Q: What is the target, and where does the binder sit on it?

A: It is an HTH hxlR-type domain-containing protein, or possibly one domain of it. The site spans helices, strands and several loops, mixing charged side chains with prolines and glycines. All structures and binding effects discussed here are computed, not measured.

Q: The target sequence is: MKLEKVTNNDRKADKRWYDDACGTALAMELVGERWSLLIVRELMFGPRRFGELRGGLPGISANVLTQRLEGMEEVGILVRRKLPPPANVQVYELTPWGYQSETAIQELGRWAVRSRRHDPTLPLSAAAIMMSFRTMIDRSRSGERPMQVGFDIAPDAFVAAIDAHGIAVRRAQPDSVDLRLAAQPPVLAAIVYGGLPVAAAERDGALAVTGDRGLLAHFVTLFPLPPKTG

The starting design, a two-helix minibinder of 82 residues, is: RDELEELYKELIKALKKAQKLLRKFFKKYLKAKKEDGGDPEDYEAGYKELVAAFNRSQKLYKKFVKLAREYDDDRDEEEERR

In silico complex, binder last:
Amino acid sequence: MKLEKVTNNDRKADKRWYDDACGTALAMELVGERWSLLIVRELMFGPRRFGELRGGLPGISANVLTQRLEGMEEVGILVRRKLPPPANVQVYELTPWGYQSETAIQELGRWAVRSRRHDPTLPLSAAAIMMSFRTMIDRSRSGERPMQVGFDIAPDAFVAAIDAHGIAVRRAQPDSVDLRLAAQPPVLAAIVYGGLPVAAAERDGALAVTGDRGLLAHFVTLFPLPPKTG
Amino acid sequence: RDELEELYKELIKALKKAQKLLRKFFKKYLKAKKEDGGDPEDYEAGYKELVAAFNRSQKLYKKFVKLAREYDDDRDEEEERR
């Protein structure tokens, strides 16, 4: 086992972290610092402002977020840019290469949730639950009942198109959808992954459902979890 | 600045409380589901408190993002100097 604490003088002298030509070693240098891949996850649905990134990553300090963003910009994973009018604000956005990391993030997640250490009660951001749906959907079944599903996770909103091609999720107001769900991420996770009945989730307003409830019954079956190890 | 960091601490505290309540809820829920005829009211105990905790977390999240936006705007204006 290589210790996390490494004598640092060679690294500070502008050298690579590892004398190792494997792409995995490079990947560790690019995104192996704490928070880095989670920041990338938060950017998978489009550009975010600094404060929005902090809001999605509870516990990250402003200094650490700044350091991670600067490092990932330097290596070409993301850019800081100004949105055009009328927004006209500074945002962080993944480069095309940055977006291509999604598959790797998904495979790490699929692998890691098999650990008995996984605690599904920990907080989830809106981006996190949406990414989990893109990761876990059973693509052999996604074409059975095509649907447009809206998610109100205020102040965030998403629309998911589920069809024979799988699932396509985008940030958008759910204006014209077959099924609209208003809930916070842990409630969505409980009904989709935890087996919580929809009626129980609707009690006291934790979940609000508009639209085709038959499609909702189908929707919650589309996201099987892989078996735990051992 | 201090106001923003204090709000962030409140948000994190609210998320931790909600997570503890969710864990407690799931323990009771799984127990009632595994025991055929388990009392539904056992796992529903504290559900109202859990929902309130989710709602507080969401309100704090919205306040944090709104306030952070103002600080981000101030930073953008300073950067436009050159």

Each step mutates the binder and is compared with the baseline, the best design so far. Is predicted binding enhanced by Glu5Gln with Leu22His?

A: No, it is greatly diminished, and the baseline stays. Glu5 forms a salt bridge with the target's Arg54, and Leu22 rests against the target's Thr121. The mutations remove a charge and make a nonpolar contact polar. Either could matter, but the variant has no reliable pose to inspect.

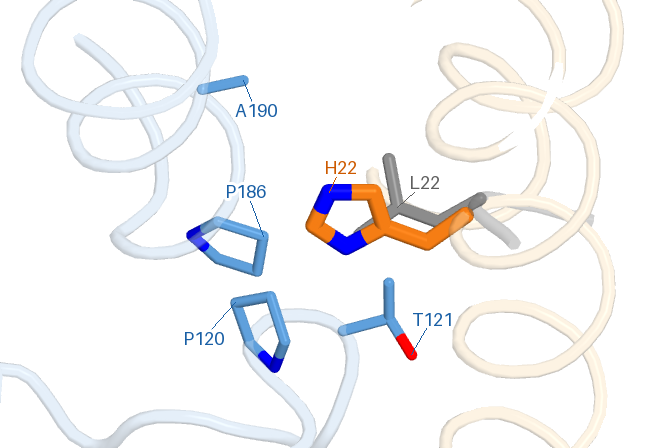
Leu22His near the target's Pro120, Thr121, Pro186 and Ala190, with the old side chain gray, the new one orange and target residues blue. Only one of the repeated predictions is pictured each time, with dashes for its possible hydrogen bonds; a bond that most other predictions lack is treated as absent in the text.

Q: Indicate whether Gln19Ile with Phe64Ala raises, lowers or preserves binding.

A: The pair lowers predicted binding sharply and is dropped. Gln19, in the first helix, hydrogen-bonds to the target's Asp119 and Thr121, which isoleucine's side chain cannot do. Phe64, in the second, covers the target's Arg54 and Gly55, probably beyond alanine's reach. With no dependable pose, the cause stays open.

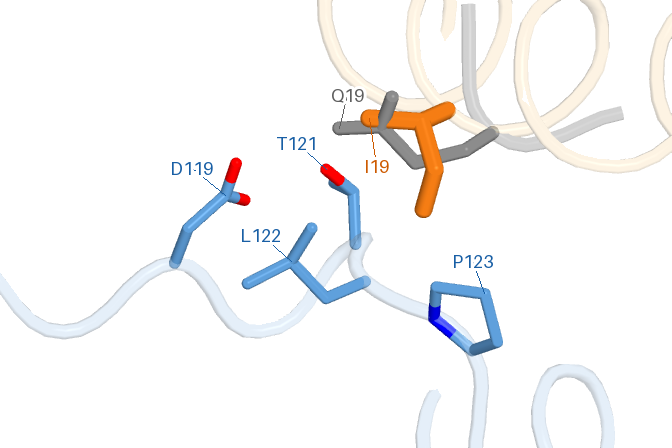
Gln19Ile, laid onto the earlier design's pose, beside the target's Asp119, Thr121, Leu122 and Pro123.

Q: Would Ala68Ile be worth keeping?

A: No, predicted binding declines steeply. Ala68, in the second helix, only grazes the target's Gly51. The variant cannot be placed with confidence, but a bulky, branched side chain plausibly lacks room so near the target's backbone.

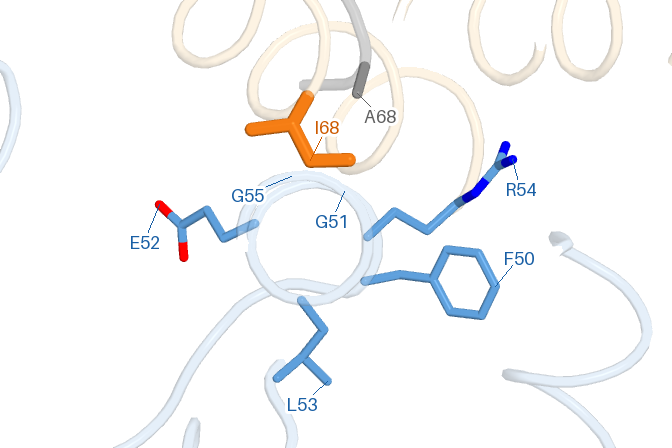
Ala68Ile, laid onto the earlier design's pose, beside the target's Phe50, Gly51, Arg54 and Gly55.

Q: Tell me what Tyr8Val with Val51Ile does to affinity.

A: It lowers predicted affinity greatly, so neither is kept. Tyr8, early in the first helix, hydrogen-bonds to the target's backbone at Arg54, Leu57, Gly59 and Ile60. Valine has neither its reach nor its hydroxyl. Val51, in the second helix, touches the target's Asp204. No trustworthy pose emerges, and this step cannot separate the mutations.

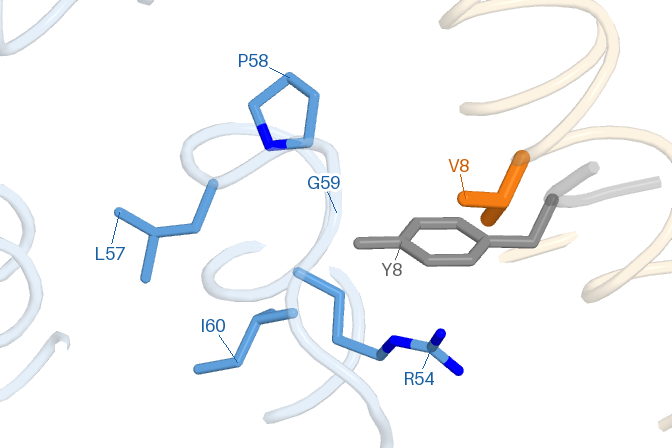
Tyr8Val beside the target's Arg54, Leu57, Pro58, Gly59 and Ile60.

Q: Describe the predicted binding consequence of Asp76Thr.

A: Decline. It is large, and the baseline stands. Asp76, late in the second helix, forms a salt bridge with the target's Arg49 and a hydrogen bond to its Gln90 backbone. Threonine gives up both and leans on the target's Lys82. The binder's Arg69 gains a backbone hydrogen bond to Arg49, but the lost charge pairing seems to matter more.

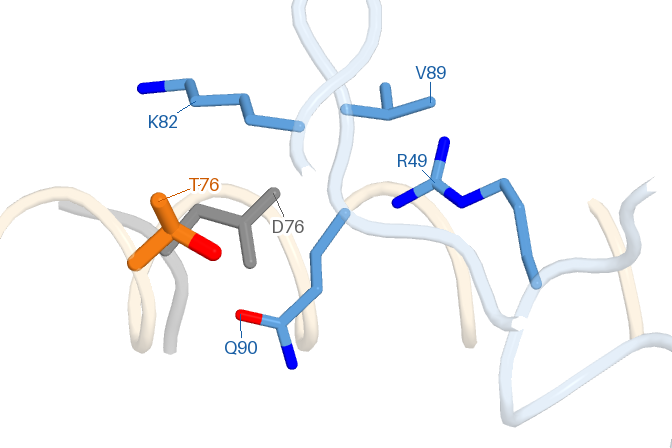
Asp76Thr among the target's Arg49, Lys82, Val89 and Gln90.

Q: Tighter or looser binding after Gln19Met with Phe26Met?

A: Looser, the model predicts, so both are discarded. Met19 spreads across the target's Thr121, Leu122, Pro123 and Pro186 but lacks glutamine's hydrogen bonds. Further along the first helix, Met26 trades the target's Ala190 for its Gly194 and Leu196. Nonpolar contact may be a poor substitute for those bonds, though either mutation could be responsible.

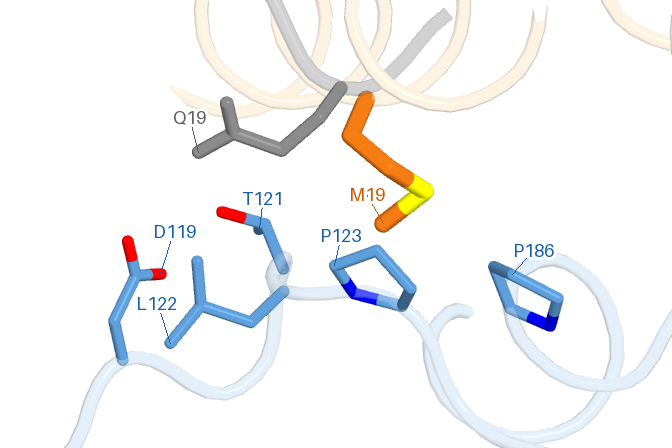
Gln19Met beside the target's Asp119, Thr121, Leu122, Pro123 and Pro186.

Q: Is binding enhanced by Gln19Tyr with Lys62Ile?

A: No, it is predicted to be diminished, leaving the baseline unchanged. Tyr19 hydrogen-bonds to the target's Leu124 backbone instead of Asp119 and Thr121, and the binder's Arg23 loses its salt bridge to Asp119. Ile62, in the second helix, touches the target's Pro155 as lysine does. That points to position 19, although its replacements always come with another mutation.

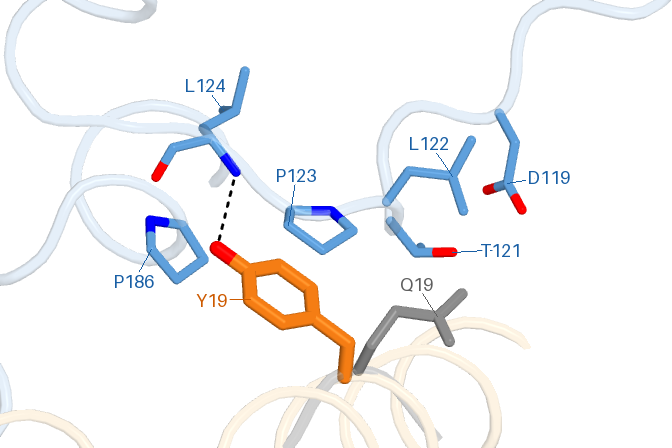
Gln19Tyr beside the target's Asp119, Thr121, Pro123, Leu124 and Pro186.

Q: Indicate whether Tyr8Val alone raises, lowers or preserves binding.

A: It lowers predicted binding drastically and is rejected. Again no reliable pose appears, so this mutation suffices for a large loss without Val51Ile. Tyrosine's hydrogen bonds and ring contact around the target's Pro58 and Gly59 probably anchor this end of the binder.

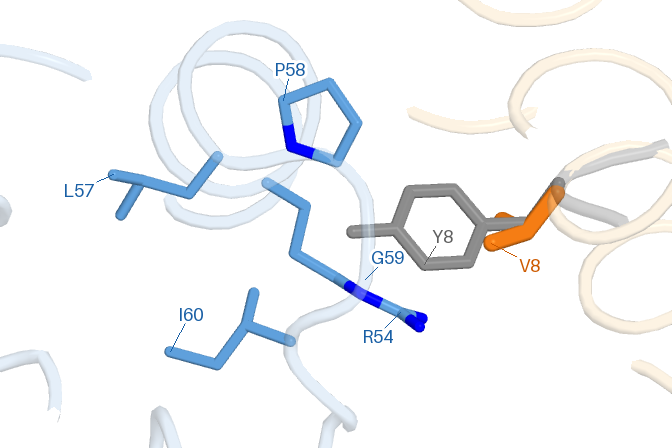
Tyr8Val beside the target's Arg54 and its loop from Leu57 to Ile60.

Q: Would Ile12Leu with Phe54Asn be worth adopting?

A: No, predicted binding declines. Leu12, in the first helix, sits more snugly than isoleucine against the target's Pro58 and Gly59. In the second helix, however, Phe54 covers the target's Pro186 and Val187, which the smaller, polar asparagine hardly reaches. Uncovering that hydrophobic patch is the likelier cause, though it is not isolated.

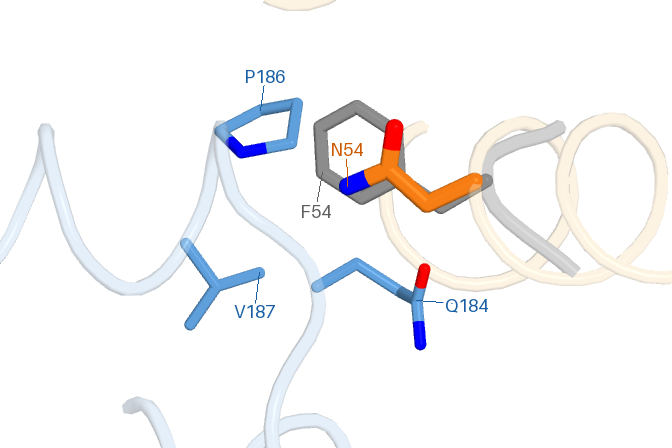
Phe54Asn facing the target's Gln184, Pro186 and Val187.

Q: Tell me what Lys33Arg with Asp76Gln does to affinity.

A: It lowers computed affinity considerably, and neither carries forward. Position 33, late in the first helix, only brushes the target either way. Gln76 hydrogen-bonds to the target's backbone at Asn88 and Gln90 but forms no salt bridge with its Arg49. Threonine loses that bridge too, suggesting that the negative charge matters here.

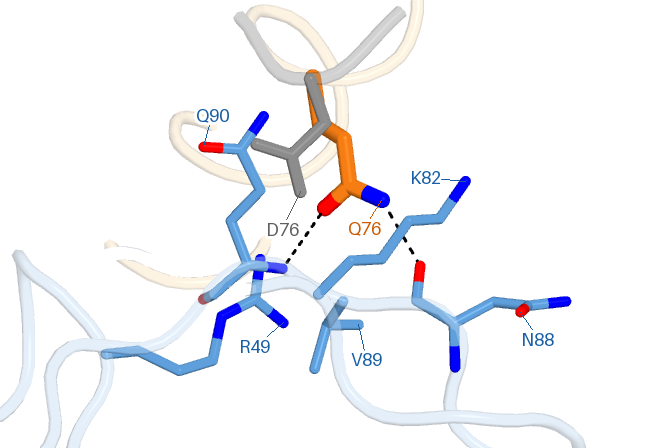
Asp76Gln among the target's Arg49, Lys82, Asn88 and Gln90.

Q: What is the predicted consequence of Leu22Pro?

A: Decline. The baseline remains. Leucine's contact with the target's Thr121 disappears, the pose shifts, and the binder's Gln19 loses its hydrogen bonds to the target's Asp119 and Thr121. Proline lacks a backbone amide hydrogen and may distort the first helix here.

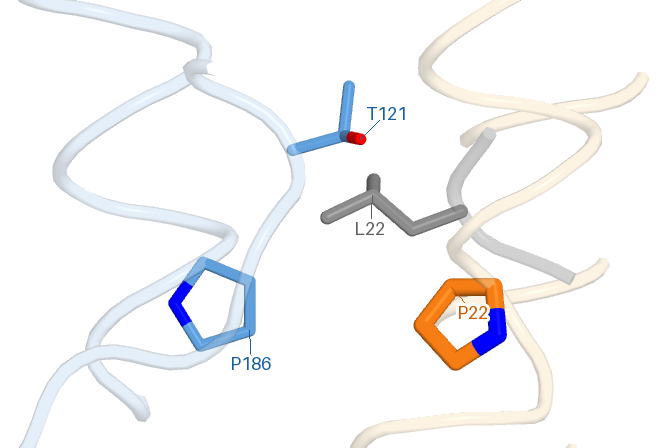
Leu22Pro near the target's Thr121 and Pro186.

Q: Tighter or looser after Glu79Met?

A: Tighter, by prediction, and this becomes the baseline. Near the end of the second helix, Glu79 forms a salt bridge with the target's Arg80, whereas methionine lies against that arginine. The binder's Asp72 also gains a backbone hydrogen bond to the target's Arg49. Perhaps this bridge is worth little, since such pairs compete with water, while methionine can cover arginine's nonpolar stem.

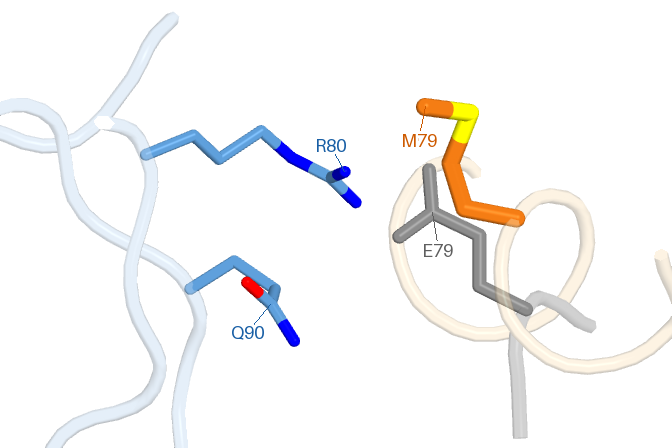
Glu79Met beside the target's Arg80 and Gln90.

Q: With Met79 in place, is binding enhanced by Ile12Pro with Tyr47Phe?

A: No, predicted binding is essentially unaltered, so neither is adopted. Pro12 loosens the contact with the target's Pro58. In the second helix, Phe47 forfeits tyrosine's hydrogen bonds to the target's Ala200 and Ala201 backbone but settles against its Ala201, Asp204 and Ala206. The new packing may compensate, or the two mutations may offset each other.

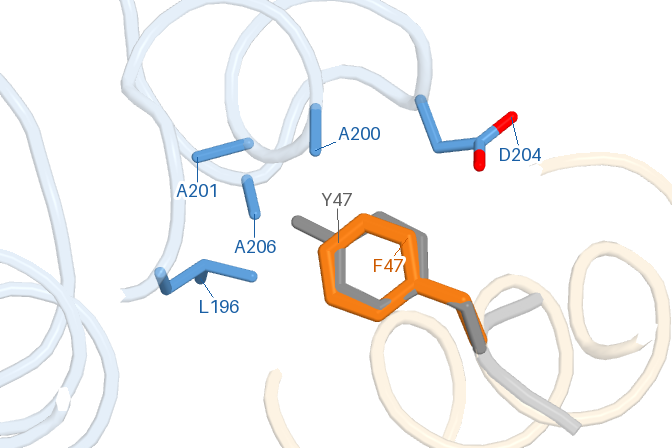
Tyr47Phe among the target's Ala200, Ala201, Asp204 and Ala206.

Q: Indicate whether Ala68Ile raises, lowers or preserves binding on this baseline.

A: It lowers predicted binding heavily and is again rejected. Alanine's light touch on the target's Gly51 gives way to an uncertain pose. The same result in both backgrounds fits the idea that space there is tight.

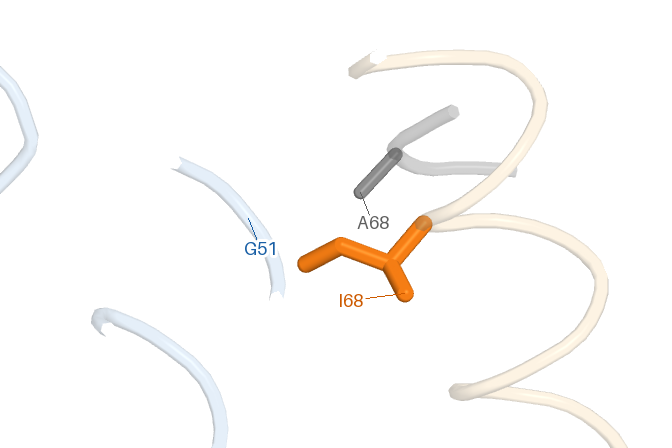
Ala68Ile next to the target's Gly51.

Q: Would Tyr29Phe with Phe64Tyr be worth keeping?

A: Yes, predicted binding improves, and both join Met79 in the baseline. Phe29, in the first helix, loses a hydrogen bond to the target's Gly195 backbone but stays against its Gly195, Leu196 and Pro197. Tyr64 keeps touching the target's Gly55, gives up its Arg54 and gains a hydrogen bond to its Gly51 backbone. A hydroxyl may be more useful at 64 than at 29, but neither mutation can be credited alone.

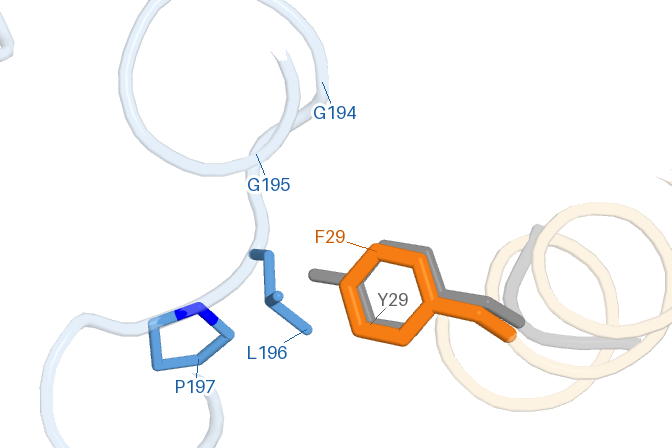
Tyr29Phe against the target's Gly194, Gly195, Leu196 and Pro197.

Q: Tell me what Leu15Met does to affinity.

A: It leaves predicted affinity about the same, so Leu15 stays. Both side chains reach from the first helix to the target's Pro58, which apparently accepts either similarly sized hydrophobic partner.

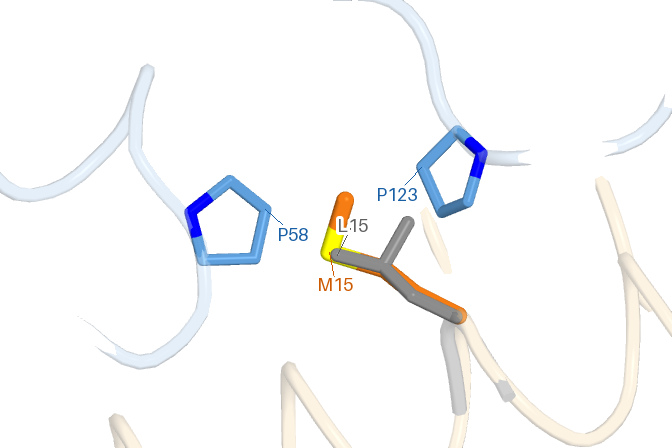
Leu15Met near the target's Pro58 and Pro123.

Q: Describe the predicted consequence of Tyr61Pro.

A: Decline. It is severe, and the mutation is dropped. Tyr61 lies against the target's Gly55 and Pro155, while proline only skims its Ala154, Pro155 and Gln184. Contacts also rearrange at the binder's Tyr8 and Tyr47. Losing the ring and straining the second helix could both contribute.

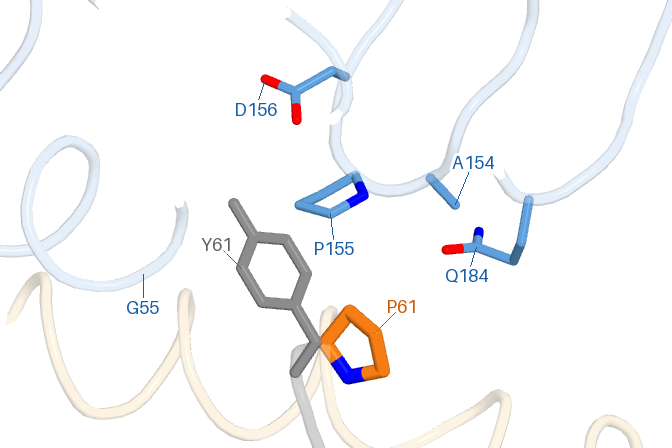
Tyr61Pro among the target's Gly55, Ala154, Pro155, Asp156 and Gln184.

Q: Which design is best overall?

A: The one carrying Tyr29Phe, Phe64Tyr and Glu79Met. It is predicted to bind far better than the start, with a confidently modelled interface.

Its sequence is: RDELEELYKELIKALKKAQKLLRKFFKKFLKAKKEDGGDPEDYEAGYKELVAAFNRSQKLYKKYVKLAREYDDDRDEEMERR

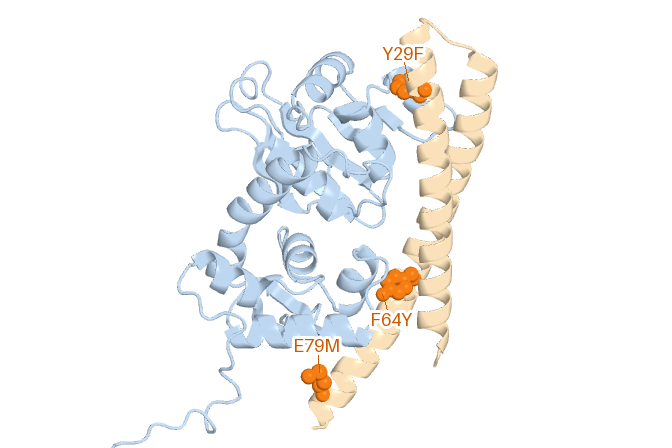
The final complex, with the target pale blue, the binder pale orange and side chains that differ from the start as orange spheres.

Q: What does this target want from a binder?

A: The predictions favor aromatic rings along its glycine- and proline-rich surfaces, held by well-placed polar groups. Single mutations support the binder's Tyr8 for backbone hydrogen bonds, Tyr61 against the target's Pro155, a small residue at 68, an acidic Asp76 facing the target's Arg49, and methionine over glutamate at 79. Paired mutations more tentatively support hydrogen-bonding Gln19, hydrophobic Phe54, and Phe29 together with Tyr64.

Position 15 tolerates methionine, and 12 and 47 tolerate proline and phenylalanine together. The predictions argue against shrinking Tyr8, crowding position 68, neutralizing Asp76, or placing proline at 22 or 61.